The target is a four helix bundle protein.

Target sequence: MIKTVKDLIVYTLTYTLAMEIFEITKKFPKEEKYSLTDQIRRSSRSANINIREGNAKRKYENVFIRHLVDSIGSSEETRGWLEFAKDCKYITNDEFTSLDNRYEEVGAMLNSLINKWHTFTPLISKVKPLTSNV

Starting minibinder: DLSEEEVEEIMKPLIQFVVYMIGFLGKRKKKPKDPENAKKEWEANRSKVRFASRLLKKVKDEFARELAEYAEETLEEFRKAYGLEDDEEDDQ

The predicted pose of the binder on its target:
């Protein structure tokens, strides 16, 4: 379950962005249906779904953090696909800038959440044994 | 005394406000985007956000109070980023 306002905001923001990506990609050429369109829809949705999944597993701090890191990765992947969409002229520079700036903010918010967790959980992390034989 | 349902109905537009305004703030860019539209959004929303925030600050739900504070901080960051005047409120 979502526990903080920042978690809710970044979840809502990534959902809104994924829906905007869905709408804006409707105008992409059919040649991209199984390539750029598919990839950007998947990465934008993954950014949101990883936040949802991480919050559901919040008790398991390493799993929670892993999902937030994966959300950052999916957000950056989406920014990369947006650059291709811009350079291929599928979206305008204004559309690119609006979406790219918001994905940059997603990353900043997720990093802030991750850094706050590292501050609060150093004792928990240090009690985990380091000597597993694997 | 606000019910849990009334609190949720007040929180929804505040969440949408914060999400919407993040797109204008451009925290990693030098200049805010679209200053004319930003002024219109500020003027359209400032009283509603402050009123909703005042209601939520009085409830027992800690999450609702936290959201109220976050929304007011976002509103103030927006005002500063766009150089807008805040001359509507009397401090009382």
């Amino acid at each position: 379950m979502i526990k903080t306002v920042k978690d809710l905001i970044v979840y809502t923001l990534t959902y809104t962005l994924a829906m905007e990506i869905f709408e804006i990609t409707k105008k992409f050429p059919k040649e991209e249906k199984y390539s750029l369109t598919d990839q950007i829809r998947r990465s934008s949705r993954s950014a949101n779904i990883n936040i949802r999944e991480g919050n559901a597993k919040r008790k398991y701090e390493n799993v929670f953090i892993r999902h937030l890191v994966d959300s950052i990765g999916s957000s950056e992947e989406t920014r990369g696909w947006l650059e291709f969409a811009k350079d291929c002229k599928y979206i305008t520079n204004d559309e690119f800038t609006s979406l790219d700036n918001r994905y940059e903010e997603v990353g900043a918010m997720l990093n802030s959440l991750i850094n706050k967790w590292h501050t609060f959980t150093p004792l928990i992390s240090k009690v985990k044994p380091l000597t597993s034989n694997v | 005394d606000l019910s849990e349902e009334e609190v949720e109905e007040i929180m929804k537009p505040l969440i949408q406000f914060v999400v919407y305004m993040i797109g204008f703030l451009g925290k990693r860019k030098k200049k805010p985007k679209d200053p004319e539209n930003a002024k219109k959004e500020w003027e359209a929303n400032r009283s509603k956000v402050r009123f909703a925030s005042r209601l939520l600050k009085k409830v027992k739900d800690e999450f609702a109070r936290e959201l109220a504070e976050y929304a007011e901080e976002t509103l103030e960051e927006f005002r500063k980023a766009y150089g807008l005047e805040d001359d509507e409120e009397d401090d009382q």

Every structure and every effect on binding described here came from a model's prediction of the complex, and none was measured.

The first variant swapped V to M at position 18, in the binder's first helix, and L to Y at position 67, in its third. The starting design had no reliable placement on the target, so neither old residue had contacts to describe. The variant ranked worse and was dropped. It could not be placed reliably either, which left no structural explanation.

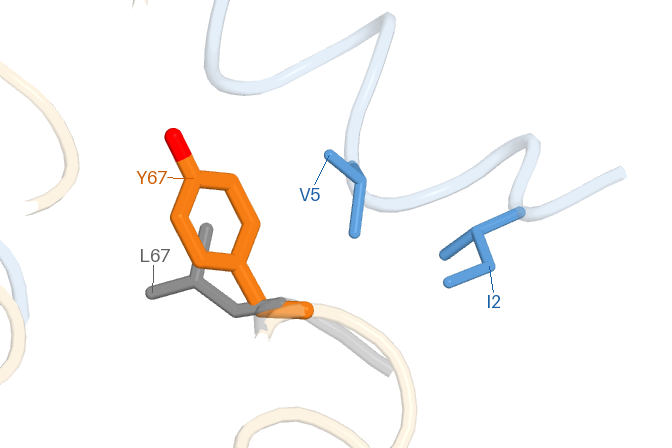
L to Y at position 67 near target I2 and V5, with the old binder laid onto the new pose, the old side chain gray, the new one orange and target residues blue. In every panel, a dashed line is a polar contact in that particular model; the text counts only contacts that most of the models share.

Again from the unplaced starting design, the next variant swapped F to M at position 63 and E to K at position 77, both in the third helix. It ranked better and became the current lead. The binder now had a defined pose, with M63 resting against target K3 and T4, while K77 made no consistent contact. A flexible methionine may have fitted beside that target loop more easily than a rigid ring, though neither swap was tested alone.

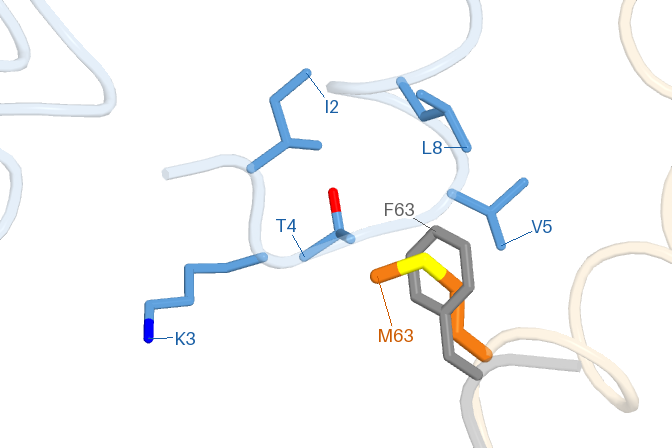
F to M at position 63, with target I2, K3, T4, V5 and L8.

On that background came V to I at position 18 and P to L at position 35. Binder V18 lay against target I9, and P35, in the second helix, had no lasting contact. The pair ranked better, and both swaps were carried forward. I18 still met I9, L35 stayed off the target, and binder K31 gained a salt bridge to target D94. Isoleucine may have filled the hydrophobic contact more fully, or losing the proline may have steadied the second helix and the nearby loop carrying K31.

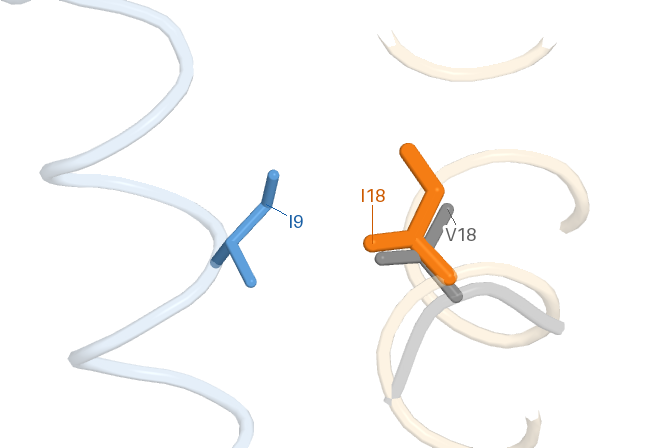
V to I at position 18, with target I9.

Next were I to A at position 22 and R to F at position 28. Binder I22 sat against target L13 and E105, while the loop residue R28 only grazed target E104. This variant ranked far worse than the current lead. A22 merely brushed target R102, and F28 found no regular partner. Alanine was probably too short to replace the isoleucine's packing, although removing a positive charge near E104 could also have mattered.

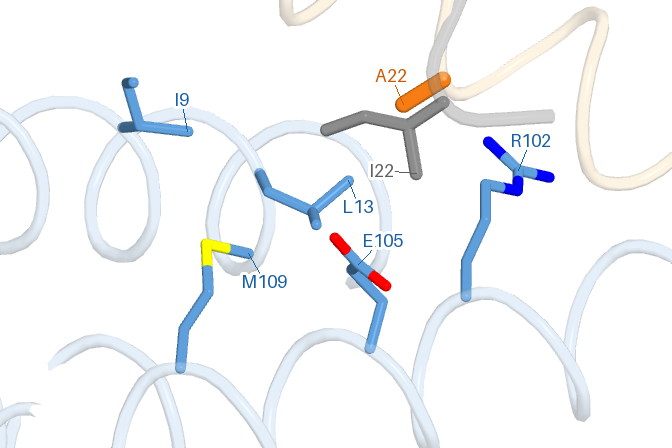
I to A at position 22, with target I9, L13, R102, E105 and M109.

Another variant combined I to V at position 22 with G to Y at position 26. Binder I22 contacted target L13 and E105, and the backbone of G26 hydrogen bonded to target N101. The result was a far worse ranking. V22 kept E105 but lost L13, while Y26 retained the hydrogen bond and leaned on N101 and E105. Both smaller residues at position 22 had thus given up L13, suggesting that reaching it mattered, but the bulky tyrosine may have carried its own cost.

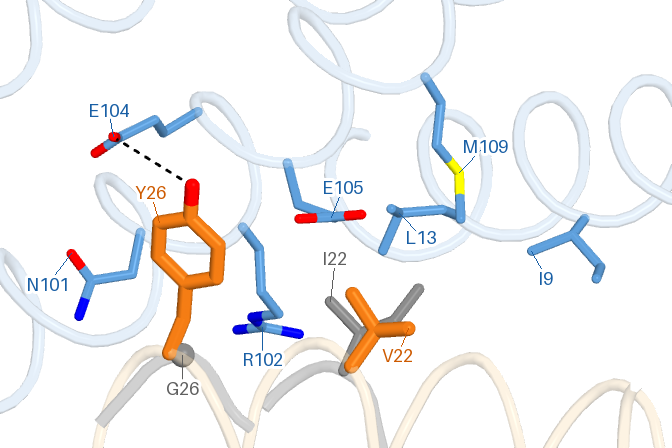
I to V at position 22 and G to Y at position 26, with target residues including L13, N101 and E105.

In the third helix, E to V at position 66 was paired with Y to W at position 70. Both old residues touched target V5, and Y70 also reached target I9. The variant ranked far worse. The model could no longer place the binder with confidence, so there were no new contacts to read. Valine's low helix propensity and tryptophan's larger ring were both plausible causes.

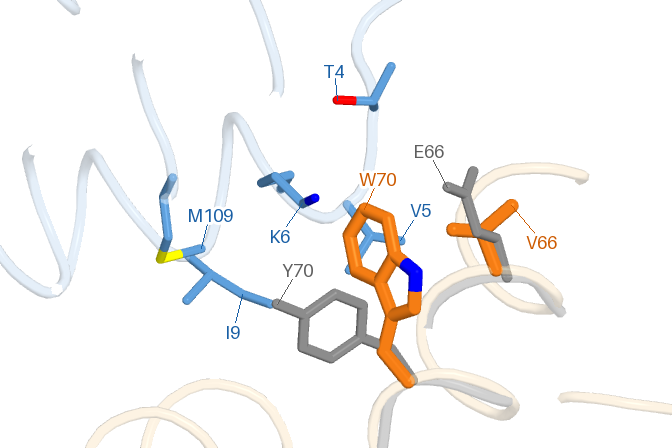
Y to W at position 70 and E to V at position 66, laid onto the earlier design's pose, with target residues including V5 and I9.

Then came G to F at position 23 and M to A at position 63. Binder G23 just skimmed target R102, whereas M63 nestled against target K3, T4 and L8. Together the swaps ranked far worse. F23 made fuller contact with R102, but A63 had only glancing contact with target K3 and V5. Losing the methionine's packing was a likely cost, and a large ring in place of glycine may have added to it.

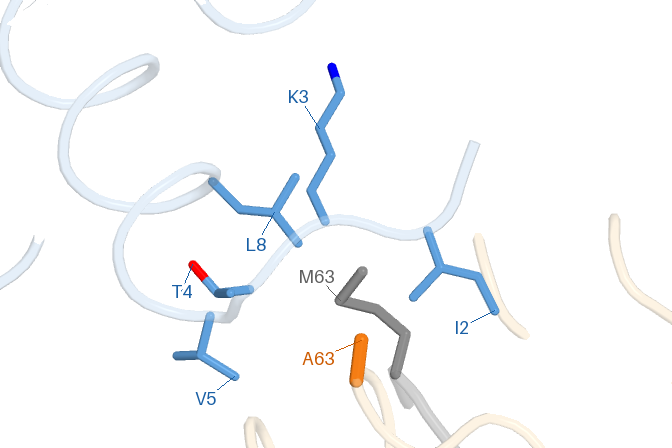
M to A at position 63, with target I2, K3, T4, V5 and L8.

The following variant swapped I to R at position 15 and Y to N at position 70. Binder I15 covered target L8 and T12, and Y70 covered target V5 and I9. It ranked far worse, and no dependable pose remained. These target residues formed a mostly nonpolar stripe along one helix, which would be expected to suit neither a charged arginine nor a short, polar asparagine.

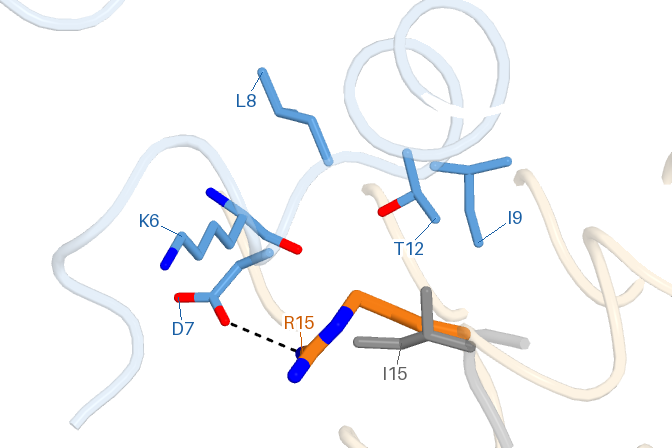
I to R at position 15, with target K6, D7, L8, I9 and T12.

G to L at position 23 was tried with K to E at position 30. The glycine lightly touched target R102, and the lysine, in a binder loop, had no stable contact. Against the current lead, this ranked far worse. Yet L23 packed against target L13 and R102, and binder Y70 picked up target K6, so the contacts did not explain the result. Added bulk at position 23 may have shifted the helix, or the charge reversal may have been unfavorable next to the salt bridge made by binder K31.

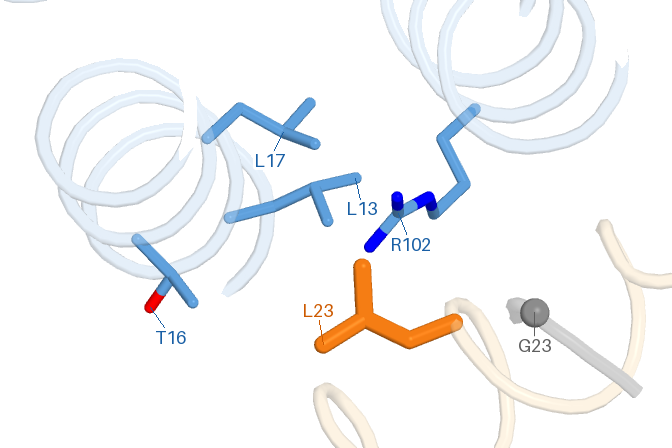
G to L at position 23, with target L13, T16, L17 and R102.

Two serines went in next, I to S at position 15 and G to S at position 23. Binder I15 had rested on target L8 and T12, with G23 just reaching target R102. The variant ranked far worse. S15 kept only L8, and S23 settled against R102. Elsewhere, binder L67 gained target L8, but binder I22 lost target L13 and binder E66 lost target V5. Such scattered changes suggested that the binder had shifted on the target, which either swap could have caused.

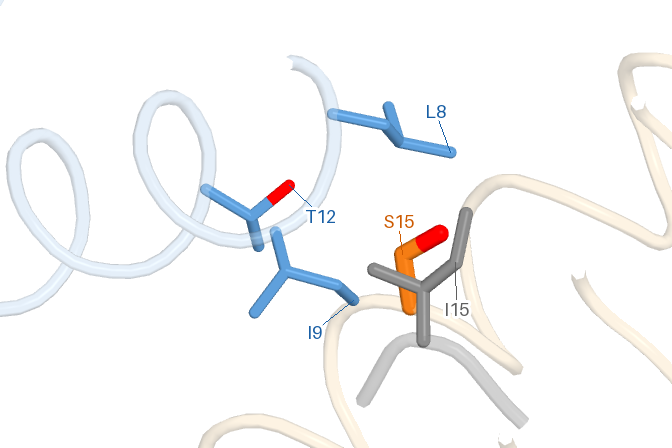
I to S at position 15, with target L8, I9 and T12.

K to L at position 31 was then combined with M to A at position 63. Binder K31 formed the salt bridge to target D94, and M63 lay against target K3, T4 and L8. The ranking came out far worse. L31 had no persistent contact, and A63 again only grazed target K3 and V5. Leucine could not pair with an aspartate and alanine lacked methionine's reach, so both losses probably contributed.

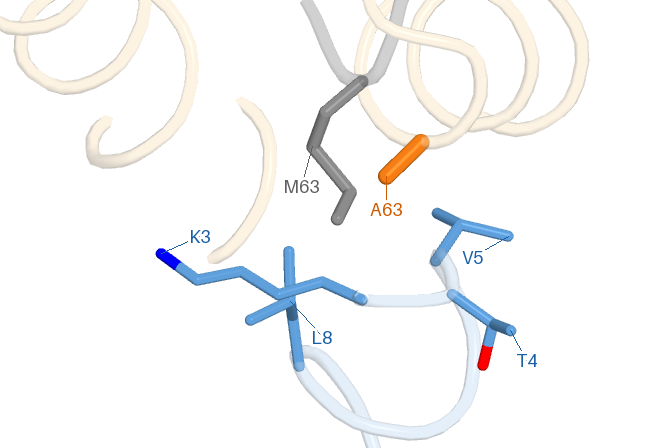
M to A at position 63, with target K3, T4, V5 and L8.

The next swaps were I to F at position 15 and M to L at position 63. Both old residues touched target L8, with I15 also on target T12 and M63 on target K3 and T4. This variant ranked far worse and had no trustworthy placement. Since both replacements were hydrophobic, shape apparently mattered at one or both positions, phenylalanine being larger than isoleucine and leucine more branched than methionine.

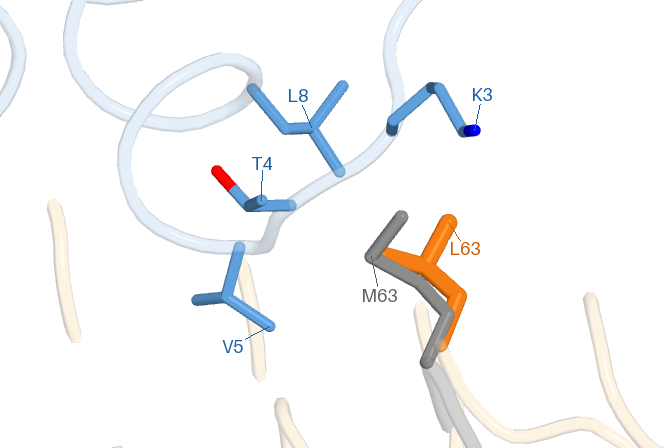
M to L at position 63, with target K3, T4, V5 and L8.

Another pairing was K to Q at position 31 and E to L at position 66. Binder K31 bridged to target D94, and E66 leaned on target V5. The pair ranked far worse, and the binder's position became uncertain. Neutral glutamine could not have kept the salt bridge. Glutamate may also have suited position 66 by offering its carbon stem to V5 while leaving its charge in water, which neither leucine nor the earlier valine could do.

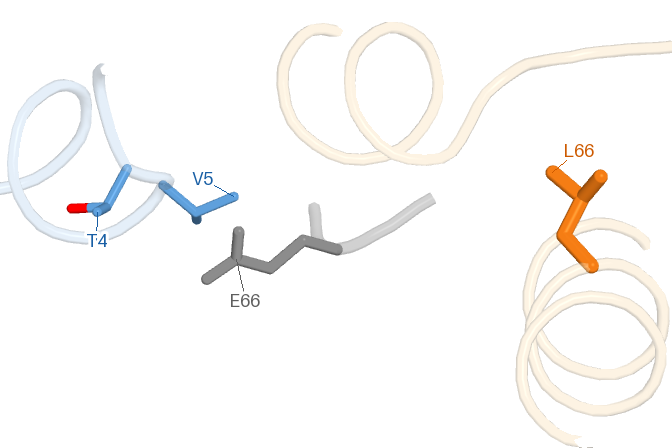
E to L at position 66, laid onto the earlier design's pose, with target T4 and V5.

Y to L at position 20, in the first helix, came with E to V at position 41, in the second. Neither old residue made regular contact with the target. The variant ranked better and took over as the current lead. L20 and V41 stayed off the target too, so interface contacts offered no explanation. One possibility was improved packing within the binder itself.

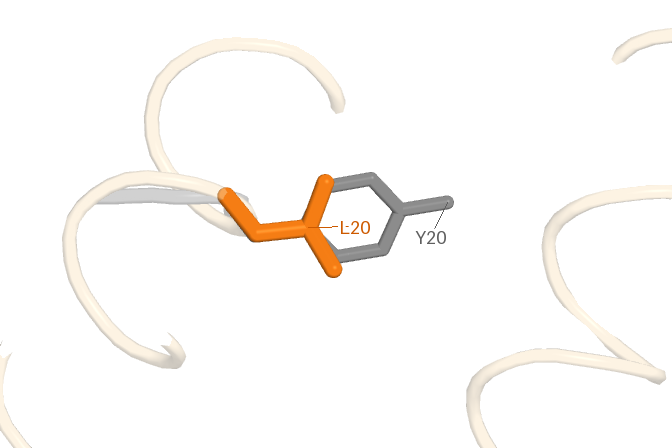
Y to L at position 20, with no target residue close enough to be drawn.

From this lead, a variant swapped V to N at position 19 and L to W at position 67. Binder V19 sat against target T12 and L13, and L67 against target V5. It ranked far worse, with no reliable pose to inspect. Asparagine would have brought a polar amide to a largely nonpolar patch, and tryptophan may have been too large for the space beside V5.

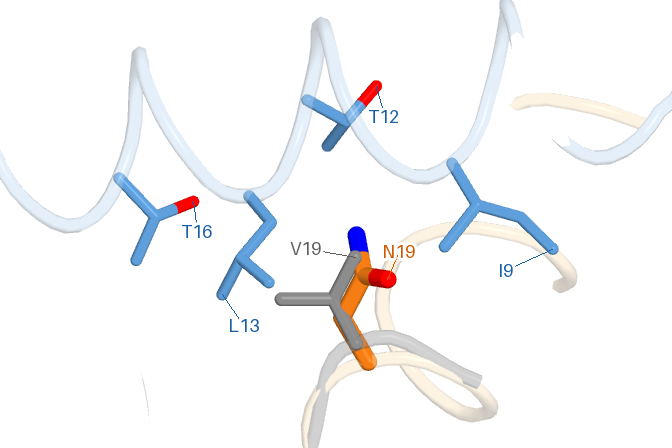
V to N at position 19, laid onto the earlier design's pose, with target I9, T12, L13 and T16.

L to I at position 67 was paired with Y to H at position 70. Binder L67 touched target V5, and Y70 spanned target V5 and I9. This ranked worse, leaving the current lead unchanged. I67 held on to V5, but H70 lost it and only brushed I9. The smaller, more polar ring probably covered that patch less well, although a cost from isoleucine could not be excluded.

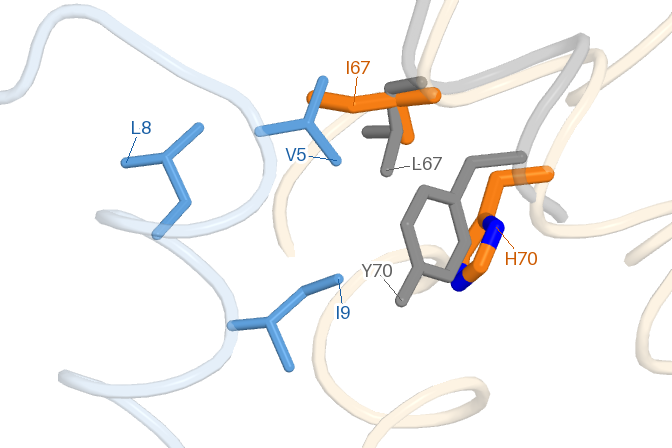
Y to H at position 70 and L to I at position 67, with target V5, L8 and I9.

The best design overall carried V to I at position 18, Y to L at position 20, P to L at position 35, E to V at position 41, F to M at position 63 and E to K at position 77. It ranked far better than the start and had a confidently predicted interface.

Final sequence: DLSEEEVEEIMKPLIQFIVLMIGFLGKRKKKPKDLENAKKVWEANRSKVRFASRLLKKVKDEMARELAEYAEETLEKFRKAYGLEDDEEDDQ

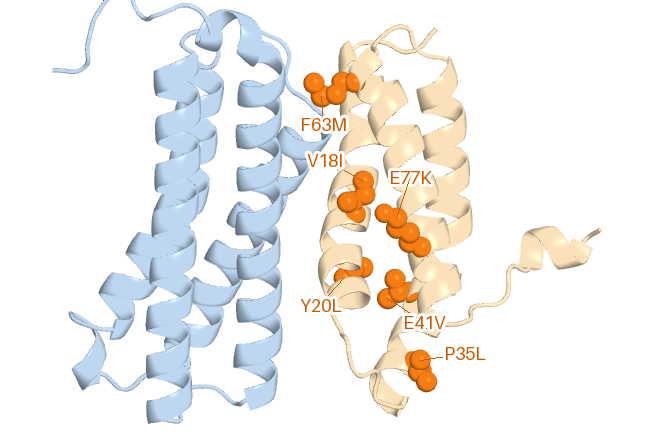
The whole final complex, with the target pale blue, the binder pale orange and the side chains that differ from the start as orange spheres.

The predictions favored a binder that covered the target's mostly nonpolar stripe of V5, L8, I9, T12 and L13 with closely fitted side chains. On the binder's first helix, these were branched aliphatics: I15 on target L8 and T12, I18 on I9, V19 on T12 and L13, and I22 on L13 and E105. On the third helix, flexible M63 met target K3, T4 and L8, E66 and L67 met V5, and the ring of Y70 spanned V5 and I9. A positive charge at binder position 31 paired with target D94. Swaps away from the interface also improved the ranking.

Because the swaps came in pairs, each single-position preference remained an inference. With that caveat, the predictions favored keeping the glycines at binder positions 23 and 26 and the charges at 31 and 66. They went against trimming the hydrophobic contact residues, making them polar or replacing them with larger rings, and extra contacts alone did not make a design rank better.